# An antibody Fv against a Paenibacillus rhodanese-like domain-containing protein

One helical arginine dominated this site on a rhodanese-like domain-containing protein from Paenibacillus, meeting loops from both antibody chains at once. All structures and outcomes here were computed, and none was tested experimentally.

Target: MNWWIELGALVSLFLIMSRIWQMRPVAGLTYVTPTAVCEFVQMDPAVKLIDIRDPVDYMECHLEGSTSIYVGRLPYVWRKELSVLDSVVILGSSAREVRKAARILKRRGFVKLYAVRAYRCQPCAGEATC

Starting Fv: VH: QVQLQESGPGLVAPSQSLSITCTVSGFSLTDYDVNWVRQPPGKGLEWLGMIEEDGIISYNSALKSRLSISKDNSKSQVFLKMNSLHTDDTARYYCARDNDDAMAYWGQGTTVTVSS VL: DIVLTQSPASLSASVGETVTITCRASGNILDDLAWYQQKQGKSPQLLVYYADKLADGVPSRFSGSGSGTQYSLKINSLQPDDFGSYYCQHSDPPSTFGGGTKLEIK

Folding the sequences together gives this model.
Amino acid sequence: MNWWIELGALVSLFLIMSRIWQMRPVAGLTYVTPTAVCEFVQMDPAVKLIDIRDPVDYMECHLEGSTSIYVGRLPYVWRKELSVLDSVVILGSSAREVRKAARILKRRGFVKLYAVRAYRCQPCAGEATC
Amino acid sequence: QVQLQESGPGLVAPSQSLSITCTVSGFSLTDYDVNWVRQPPGKGLEWLGMIEEDGIISYNSALKSRLSISKDNSKSQVFLKMNSLHTDDTARYYCARDNDDAMAYWGQGTTVTVSS
Amino acid sequence: DIVLTQSPASLSASVGETVTITCRASGNILDDLAWYQQKQGKSPQLLVYYADKLADGVPSRFSGSGSGTQYSLKINSLQPDDFGSYYCQHSDPPSTFGGGTKLEIK
């Protein structure tokens, strides 16, 4: 149980670290899978998750630990939740919607931006917990 | 090289359906959004809709009930269908690829005439 | 849906002049505003995206500006090749175009 589980964990850690390297914000926005977001948050809990969907969709279902910041309000309210040095994962319902949020944040000086382009609320291992 | 080419029926009778195919090359439809735009003779541009790289579709609200957009990523094709044609649907129809959320690459367009 | 009111509808100017075309949105469009040039018989060409970013290959005498609901395209030192029609676009779906501005060079 023991040795195989530890080897599997080491391999998973390698794969996660490789994904984090690929997620670095080089000249733009890095897209990630919902599964990679859960793994990324577990490795770095200082990461900020923002859900830019309509607040009605957020109240219906959202990833636990995410903050609701509707994209239309983002230019006006981001300072309450974010600092330009934060690593930010943008959760939105479409790639275009997340690119809009990323552009708004980049104009404010953010450089570490990641996104899930086709985010659907889904439980991680039973419920919205990464 | 990025290219888009529209292929349509040319002449269509009123009340029938229009189908136009946009064949793309030089890029993958899984990486870029594609728009449909039309221009009636002597008039301005009218956005019809788009299909995003991830398959999300948006339509012009006034035409939504008559429009259908789809794509086949493996064939590098985007499709526009419009039902219940009127003579007012006579126009040049374009497909265009986004670059930075604006239409940087356009096809040459195909003219569709709706006439009895 | 966002309605774009583009003005003027037509404009005549001489080579070497500077002109400004305006585009007013019915609501805040958060800089999702593009400008296109269309010459007679040709496909439109992108000039400006995100309100103020110049597209590749576009001469620097073109510039976009504005925010919120008020946007402008400025063309410095008009050249004979600049005549044609100009359109603004709200580029976030559902997208809309302005009514167009026909620029004629005297």
């Amino acid at each position: 149980m023991n040795w195989w589980i530890e080897l599997g964990a080491l391999v998973s850690l390698f794969l996660i670290m490789s994904r984090i390297w690929q997620m670095r914000p080089v000249a733009g926005l890095t897209y990630v899978t919902p599964t990679a977001v859960c793994e990324f948050v577990q490795m770095d809990p200082a990461v900020k998750l923002i859900d830019i969907r309509d607040p009605v969709d957020y109240m219906e279902c959202h990833l636990e630990g995410s903050t609701s910041i509707y994209v239309g309000r983002l230019p006006y309210v981001w300072r309450k939740e974010l600092s330009v040095l934060d690593s930010v994962v943008i959760l939105g319902s479409s790639a275009r919607e997340v690119r809009k949020a990323a552009r708004i944040l980049k104009r404010r000086g953010f450089v570490k931006l990641y996104a899930v382009r086709a985010y659907r609320c889904q439980p991680c291992a039973g419920e919205a917990t990464c | 090289q990025v290219q888009l080419q529209e292929s349509g029926p040319g002449l269509v009778a009123p009340s029938q359906s229009l189908s136009i195919t946009c064949t793309v090359s030089g890029f993958s439809l899984t990486d870029y959004d594609v728009n449909w735009v039309r221009q009636p003779p002597g008039k301005g541009l009218e956005w019809l809709g788009m299909i995003e790289e991830d398959g999300i579709i948006s339509y012009n609200s006034a035409l939504k009930s008559r429009l259908s957009i789809s794509k086949d990523n493996s064939k590098s094709q985007v499709f526009l269908k419009m039902n219940s044609l009127h003579t007012d649907d006579t126009a040049r129809y374009y497909c265009a690829r986004d670059n930075d959320d604006a239409m940087a690459y356009w096809g040459q367009g195909t003219t569709v005439t709706v006439s009895s | 849906d966002i309605v774009l009111t583009q003005s003027p509808a037509s404009l005549s100017a001489s080579v070497g002049e500077t002109v400004t075309i305006t585009c007013r949105a019915s609501g805040n469009i958060l800089d999702d505003l593009a400008w296109y040039q269309q010459k007679q018989g040709k496909s439109p060409q992108l000039l400006v995206y995100y309100a103020d970013k110049l597209a590749d290959g576009v001469p620097s005498r073109f510039s976009g500006s504005g925010s919120g609901t008020q946007y402008s395209l400025k063309i410095n030192s008009l050249q004979p090749d600049d005549f044609g029609s100009y359109y603004c676009q709200h580029s976030d779906p559902p997208s809309t175009f302005g009514g167009g501005t026909k620029l004629e060079i005297k």

Numbering is sequential along each chain. Binder residues are marked VH or VL, and unmarked residues are the target's. The arginine, R96, began a basic stripe that continued through R99, K100, R103 and R107, beside a less polar patch around P75 and I104. Each design was built on and compared with the parent, the best design up to then, and its mutations were kept only where stated.

## The rim and the loops around R96

Design 1 paired VH D54E with VL L30I. The aspartate had hydrogen-bonded to the A95 backbone, while the leucine had rested against K100 and bonded to R103 through its backbone. The design ranked better and became the parent. VH E54 kept the hydrogen bond and added a salt bridge to R117, and VL I30 met P75 and I104, although VH E53 loosened its hold on A95 and R99. The longer acid or the more hydrophobic setting of the isoleucine may have helped.

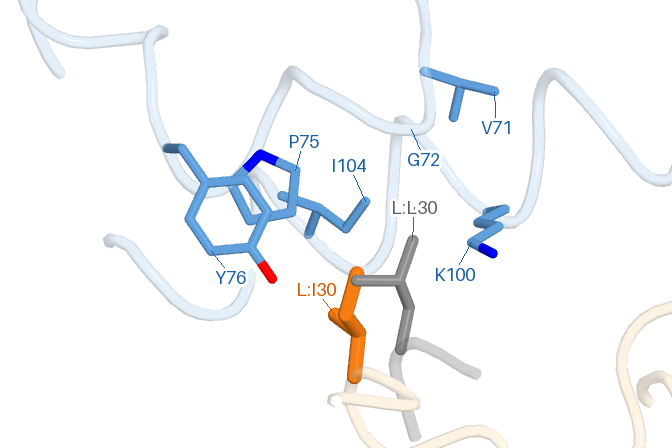
VL L30I is shown near P75, K100 and I104, with the old side chain gray, the new one orange and target residues blue. Here and below, any dashes link polar atoms that lie close in one sampled model; some don't hold up in repeat predictions, and the text doesn't count them.

Design 2 made VL D92E/P93I, changing an aspartate that paired with K100 and a proline that lay against R96. It ranked far worse, and the Fv could not be placed reliably. Losing the rigid proline may have unsettled CDR-L3, though this design did not separate the mutations.

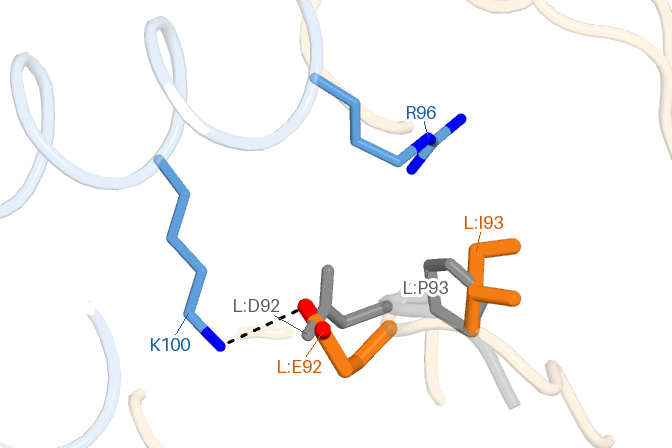
VL D92E/P93I is shown beside R96 and K100.

Design 3 swapped acids for amides with VH E52Q/D100N. The glutamate had leaned on R96, and the aspartate had no lasting contact. Predicted to boost binding, the pair was carried forward. VH Q52 still touched R96, VH N100 remained free, and VH D33 lost its bridge to R99. These contacts did not explain the gain, but removing unpaired acids may have eased repulsion within the binder.

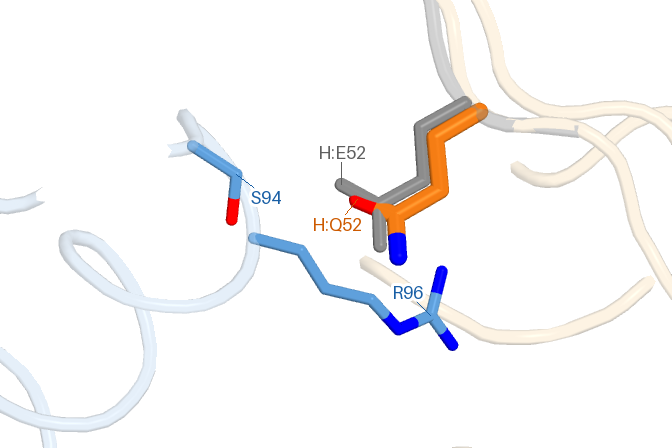
VH E52Q appears with S94 and R96.

Design 4 combined VH E53K/G55D with VL S91T. VH E53 had grazed A95, R99 and R117, the glycine had no stable partner, and the serine backbone had hydrogen-bonded to R96. The design ranked far worse and gave no dependable complex. A lysine near target arginines was a plausible cause, but was never tested alone.

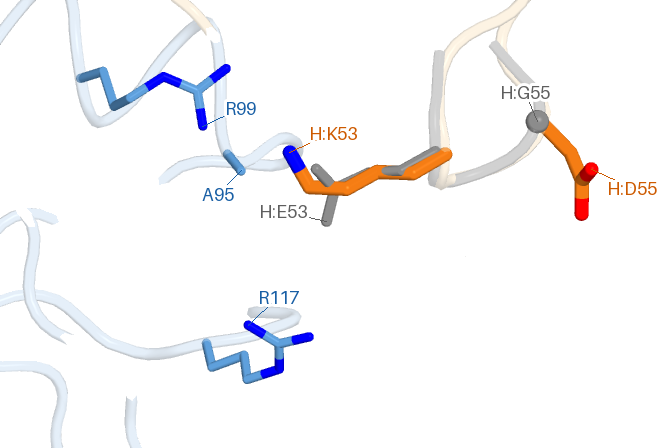
VH E53K/G55D is overlaid on the parent's pose near A95, R99 and R117.

## The basic helix and its flanks

In design 5, VL Y50D/S91T replaced a tyrosine lying against R103 and the serine whose backbone held R96. This was predicted to diminish binding sharply. The binding geometry was too uncertain for contacts to show why.

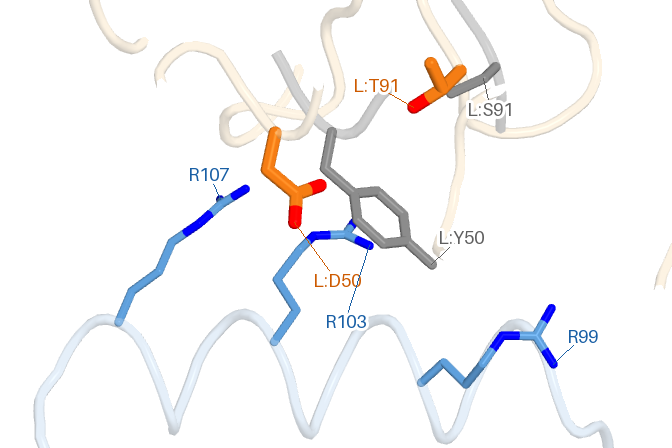
VL Y50D/S91T is drawn with R99, R103 and R107.

Design 6 joined VH D98N to VL D32Y/Y50L. VH D98 had formed a salt bridge with R96, VL D32 had paired with K100 and R103, and VL Y50 had touched R103. It ranked far worse, with no trustworthy placement. Removing acids that faced the helix probably cost charge pairing, and the bulky new tyrosine may have added crowding.

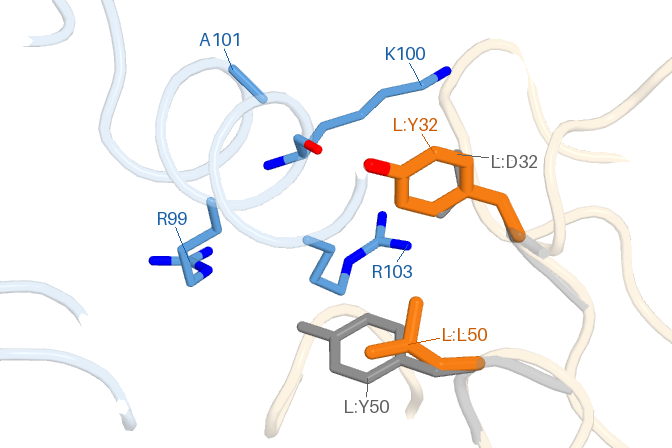
VL D32Y/Y50L is superimposed on the parent's pose beside R99, K100 and R103.

Design 7 carried VH E54S/I56T and VL I30L. VH E54 had contacted S94 and the A95 backbone, VH I56 had brushed S94, and VL I30 had sat against P75 and I104. The result ranked worse. VH S54 made only glancing contacts, VH T56 had no steady ones, and VL L30 kept P75 but lost I104. A new hydrogen bond from VH Q52 to S94 apparently did not offset these losses.

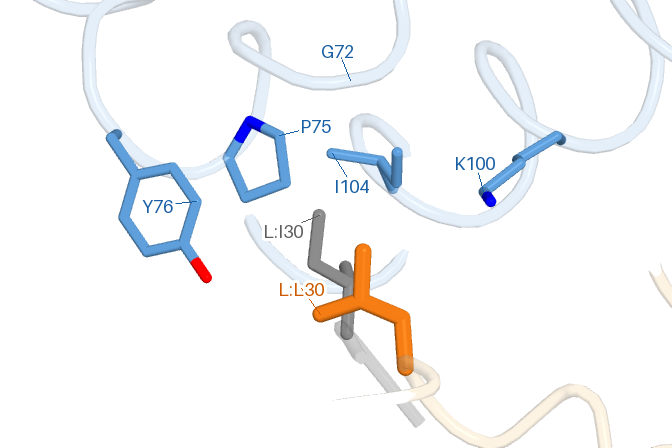
VL I30L is shown among G72, P75, K100 and I104.

Design 8 introduced VH G55D and VL N28L/Y50D. The glycine had no regular contact, the asparagine had hydrogen-bonded to Y76, and the tyrosine had rested on R103. It ranked better and took over as parent. VL D50 formed salt bridges with R103 and R107, and its backbone also bonded to R107. VH D55 stayed unengaged and VL L28 only skimmed Y76. Elsewhere, VH D33 and VH E53 regained R99, and VL I30 reached G72.

An acid between arginines was the likeliest benefit, although it was not isolated. VL Y50D had also been in design 5, so the accompanying mutations evidently mattered.

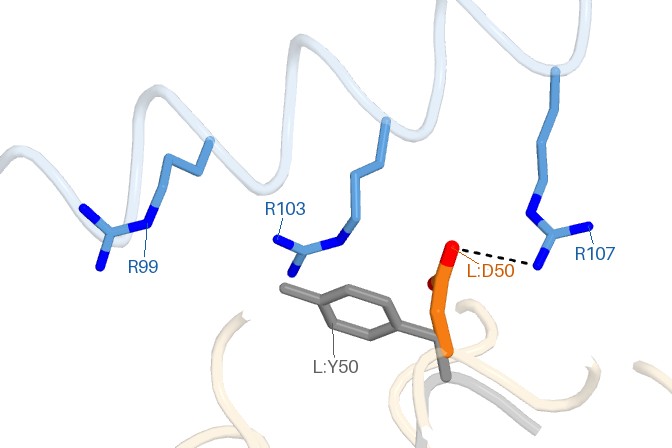
VL Y50D appears alongside R99, R103 and R107.

Design 9 made VH D101Q and VL L28M. The aspartate had bridged R96, R99 and R103, also holding R96 through packing and a backbone hydrogen bond, whereas the leucine had merely grazed Y76. The pair was predicted to diminish binding greatly. VH Q101 kept no steady contact, VH D33 lost R99, and VL M28 grazed Y76 as before. Loss of the central charge was the probable cause.

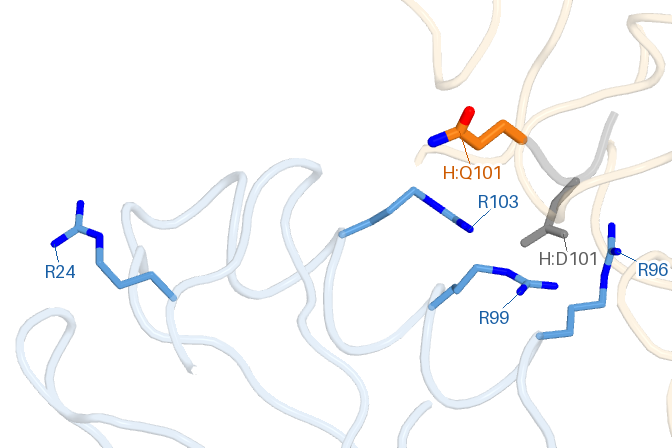
VH D101Q is drawn with R96, R99 and R103.

## CDR-L3 and the edges of the site

Design 10 coupled VH M103A, at a position without stable target contact, with VL D92E, which lengthened the acid paired with K100. Its ranking was about unchanged. VL E92 lay against R96 and K100 and moved its salt bridge to R96. Either acid seemed to suit this spot, pointing to VL P93I as the likelier problem in design 2.

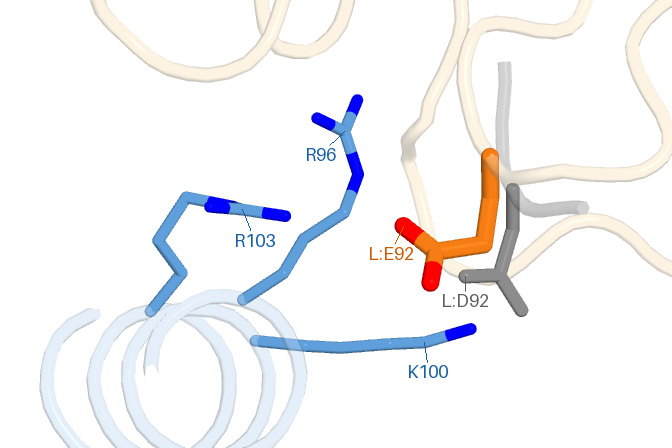
VL D92E is shown with R96, K100 and R103.

In design 11, VL L28F/D52L altered the leucine at the edge of Y76 and an aspartate bridging R107. It ranked worse. The phenylalanine gained no real packing, VL L52 made no lasting contact, and VL K53 no longer sat near R107. The lost salt bridge probably outweighed any relief from separating those like charges.

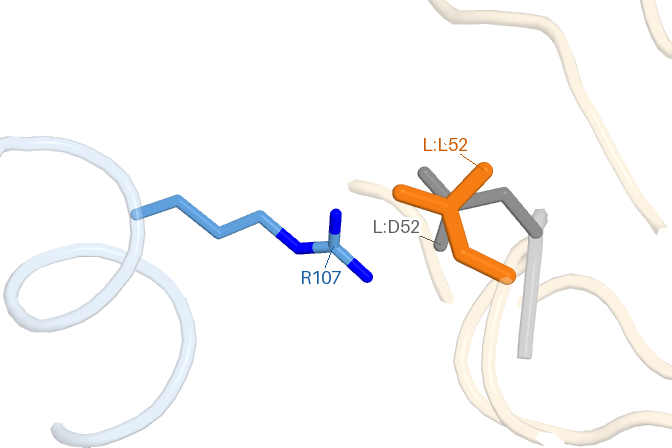
VL D52L appears next to R107.

Design 12 added an acid with VH N99D, where the asparagine had no steady partner, and repeated VL D92E opposite K100. Predicted binding stayed about level. VL E92 packed and paired with K100, while VH D99 found no partner, which may be why its charge added nothing.

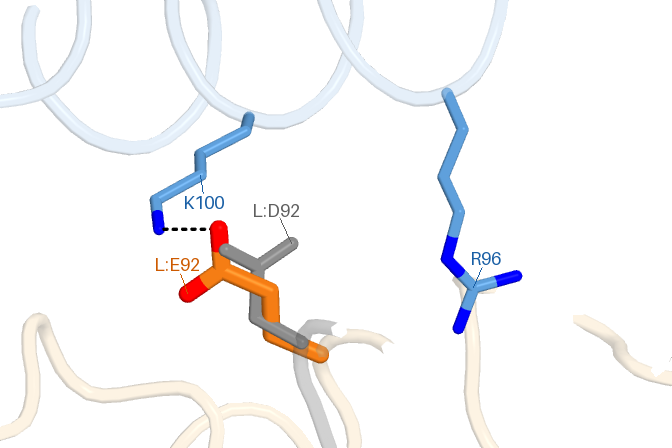
VL D92E is drawn near R96 and K100.

Design 13 used VH N99D with VL S91T/D92E, changing the free asparagine, the serine bonded to R96 and the acid paired with K100. It too ranked about even with the parent. Both VL contacts survived, and VH D99 remained unengaged. Comparison with design 12 showed that threonine was tolerated here, as might be expected for a contact made through the backbone. Neither mutation in design 5 was therefore harmful in every setting, and that result remained unexplained.

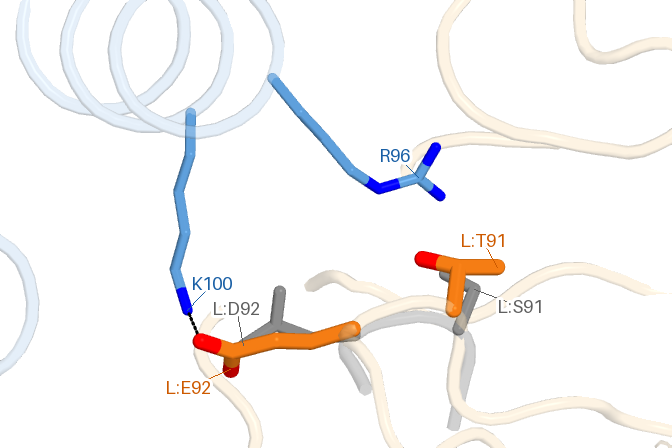
VL S91T/D92E is shown facing R96 and K100.

Design 14 put VH D31S, at an aspartate with no persistent contact, together with VL D92E at the partner of K100. This combination ranked worse. VH S31 stayed out of contact, and VL E92 bridged R96 while touching K100, much as in design 10. The contacts offered no clear explanation, though VH D31 may have attracted the basic target at longer range.

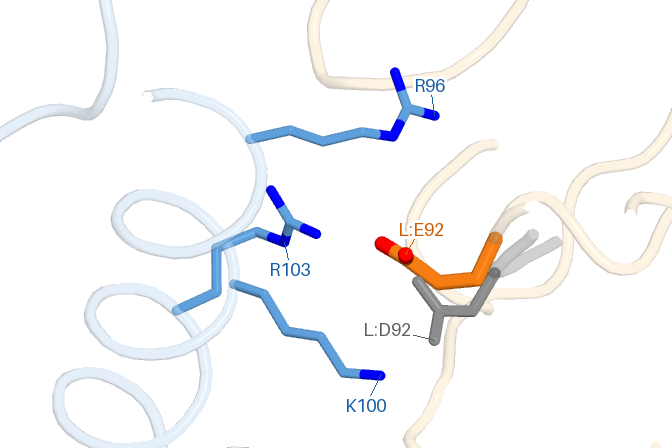
VL D92E appears among R96, K100 and R103.

## CDR-L1 and CDR-H3

Design 15 combined VH D98S with VL I30L/D31E. VH D98 had paired with R96, VL I30 had nestled among G72, P75, K100 and I104, and VL D31 had packed and paired with R107. It ranked far worse and yielded no reliable arrangement. As in design 6, losing the VH D98 charge was a suspect, but the VL mutations could have contributed.

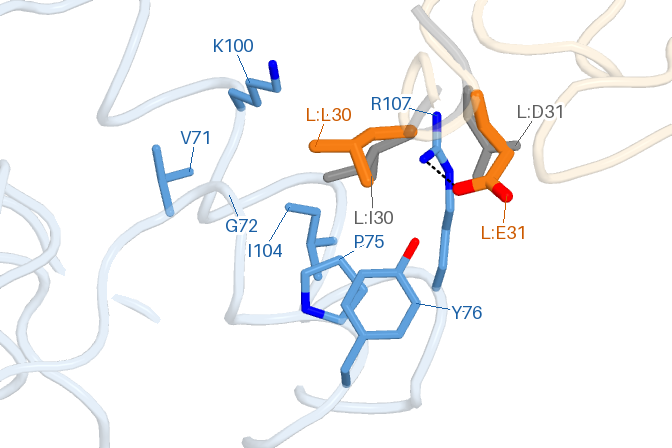
VL I30L/D31E is drawn with P75, K100, I104 and R107.

Design 16, VH N99D/M103A, changed CDR-H3 residues that had not consistently touched the target. The ranking hardly moved. Neither replacement engaged the target, in keeping with the tolerance seen at these positions earlier.

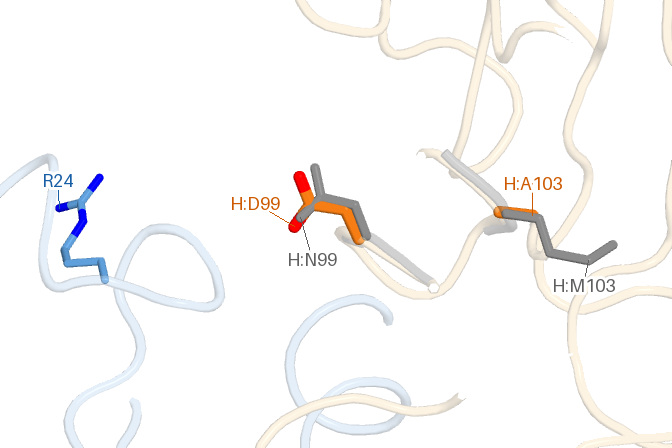
VH N99D/M103A is shown with R24.

Design 17 made VL I30L/D32S, replacing the isoleucine on the P75 patch and the aspartate bridging K100 and R103. It was predicted to diminish binding severely, and the Fv's position became uncertain. Since VL I30L had accompanied a smaller drop in design 7, losing the acid probably contributed, although the parents differed.

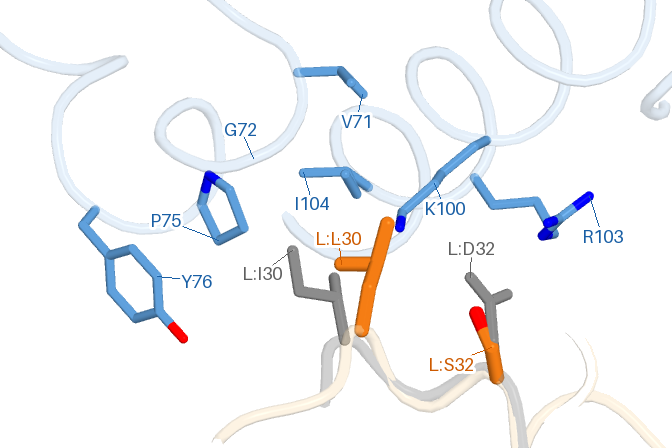
VL I30L/D32S is laid over the parent's pose near P75, K100, R103 and I104.

## The whole interface

Design 8 was the best overall and ranked far better than the start, with a moderately confident predicted interface. It carried VH E52Q/D54E/G55D/D100N and VL N28L/L30I/Y50D.

Final Fv: VH: QVQLQESGPGLVAPSQSLSITCTVSGFSLTDYDVNWVRQPPGKGLEWLGMIQEEDIISYNSALKSRLSISKDNSKSQVFLKMNSLHTDDTARYYCARDNNDAMAYWGQGTTVTVSS VL: DIVLTQSPASLSASVGETVTITCRASGLIIDDLAWYQQKQGKSPQLLVYDADKLADGVPSRFSGSGSGTQYSLKINSLQPDDFGSYYCQHSDPPSTFGGGTKLEIK

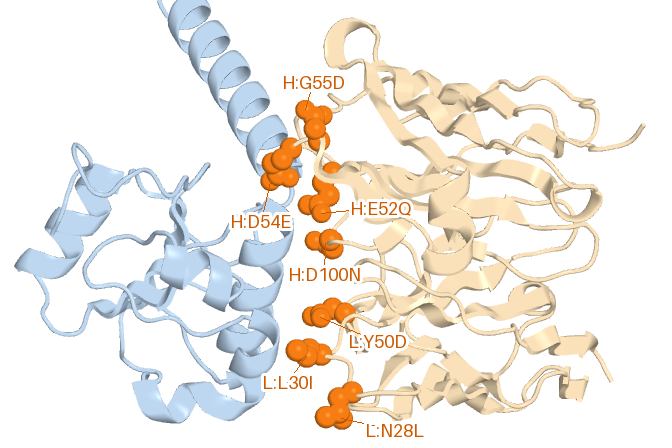
The final complex is shown with the target pale blue, the binder pale orange and side chains that differ from the start as orange spheres.

The predictions favored acids placed directly against the basic helix. VH D33, D98 and D101 surrounded R96, with VH D101 also reaching R99 and R103 and VH E53 pairing with R99. VL D32 and either acid at VL 92 met K100, while VL D31, D50 and D52 gathered around R107. The favored packing came from VL I30 on the P75 and I104 patch, VL P93 and VH M50 and Q52 against R96, and VH E54 beside S94 and A95.

They disfavored designs that removed paired acids, particularly VH D98, VH D101 or VL D32, put lysine at VH 53, or replaced VL P93, although each of these changes came with others. Negative charge alone was not enough: an extra acid at VH 99 brought no predicted gain, and amides were preferred as a pair at VH 52 and 100.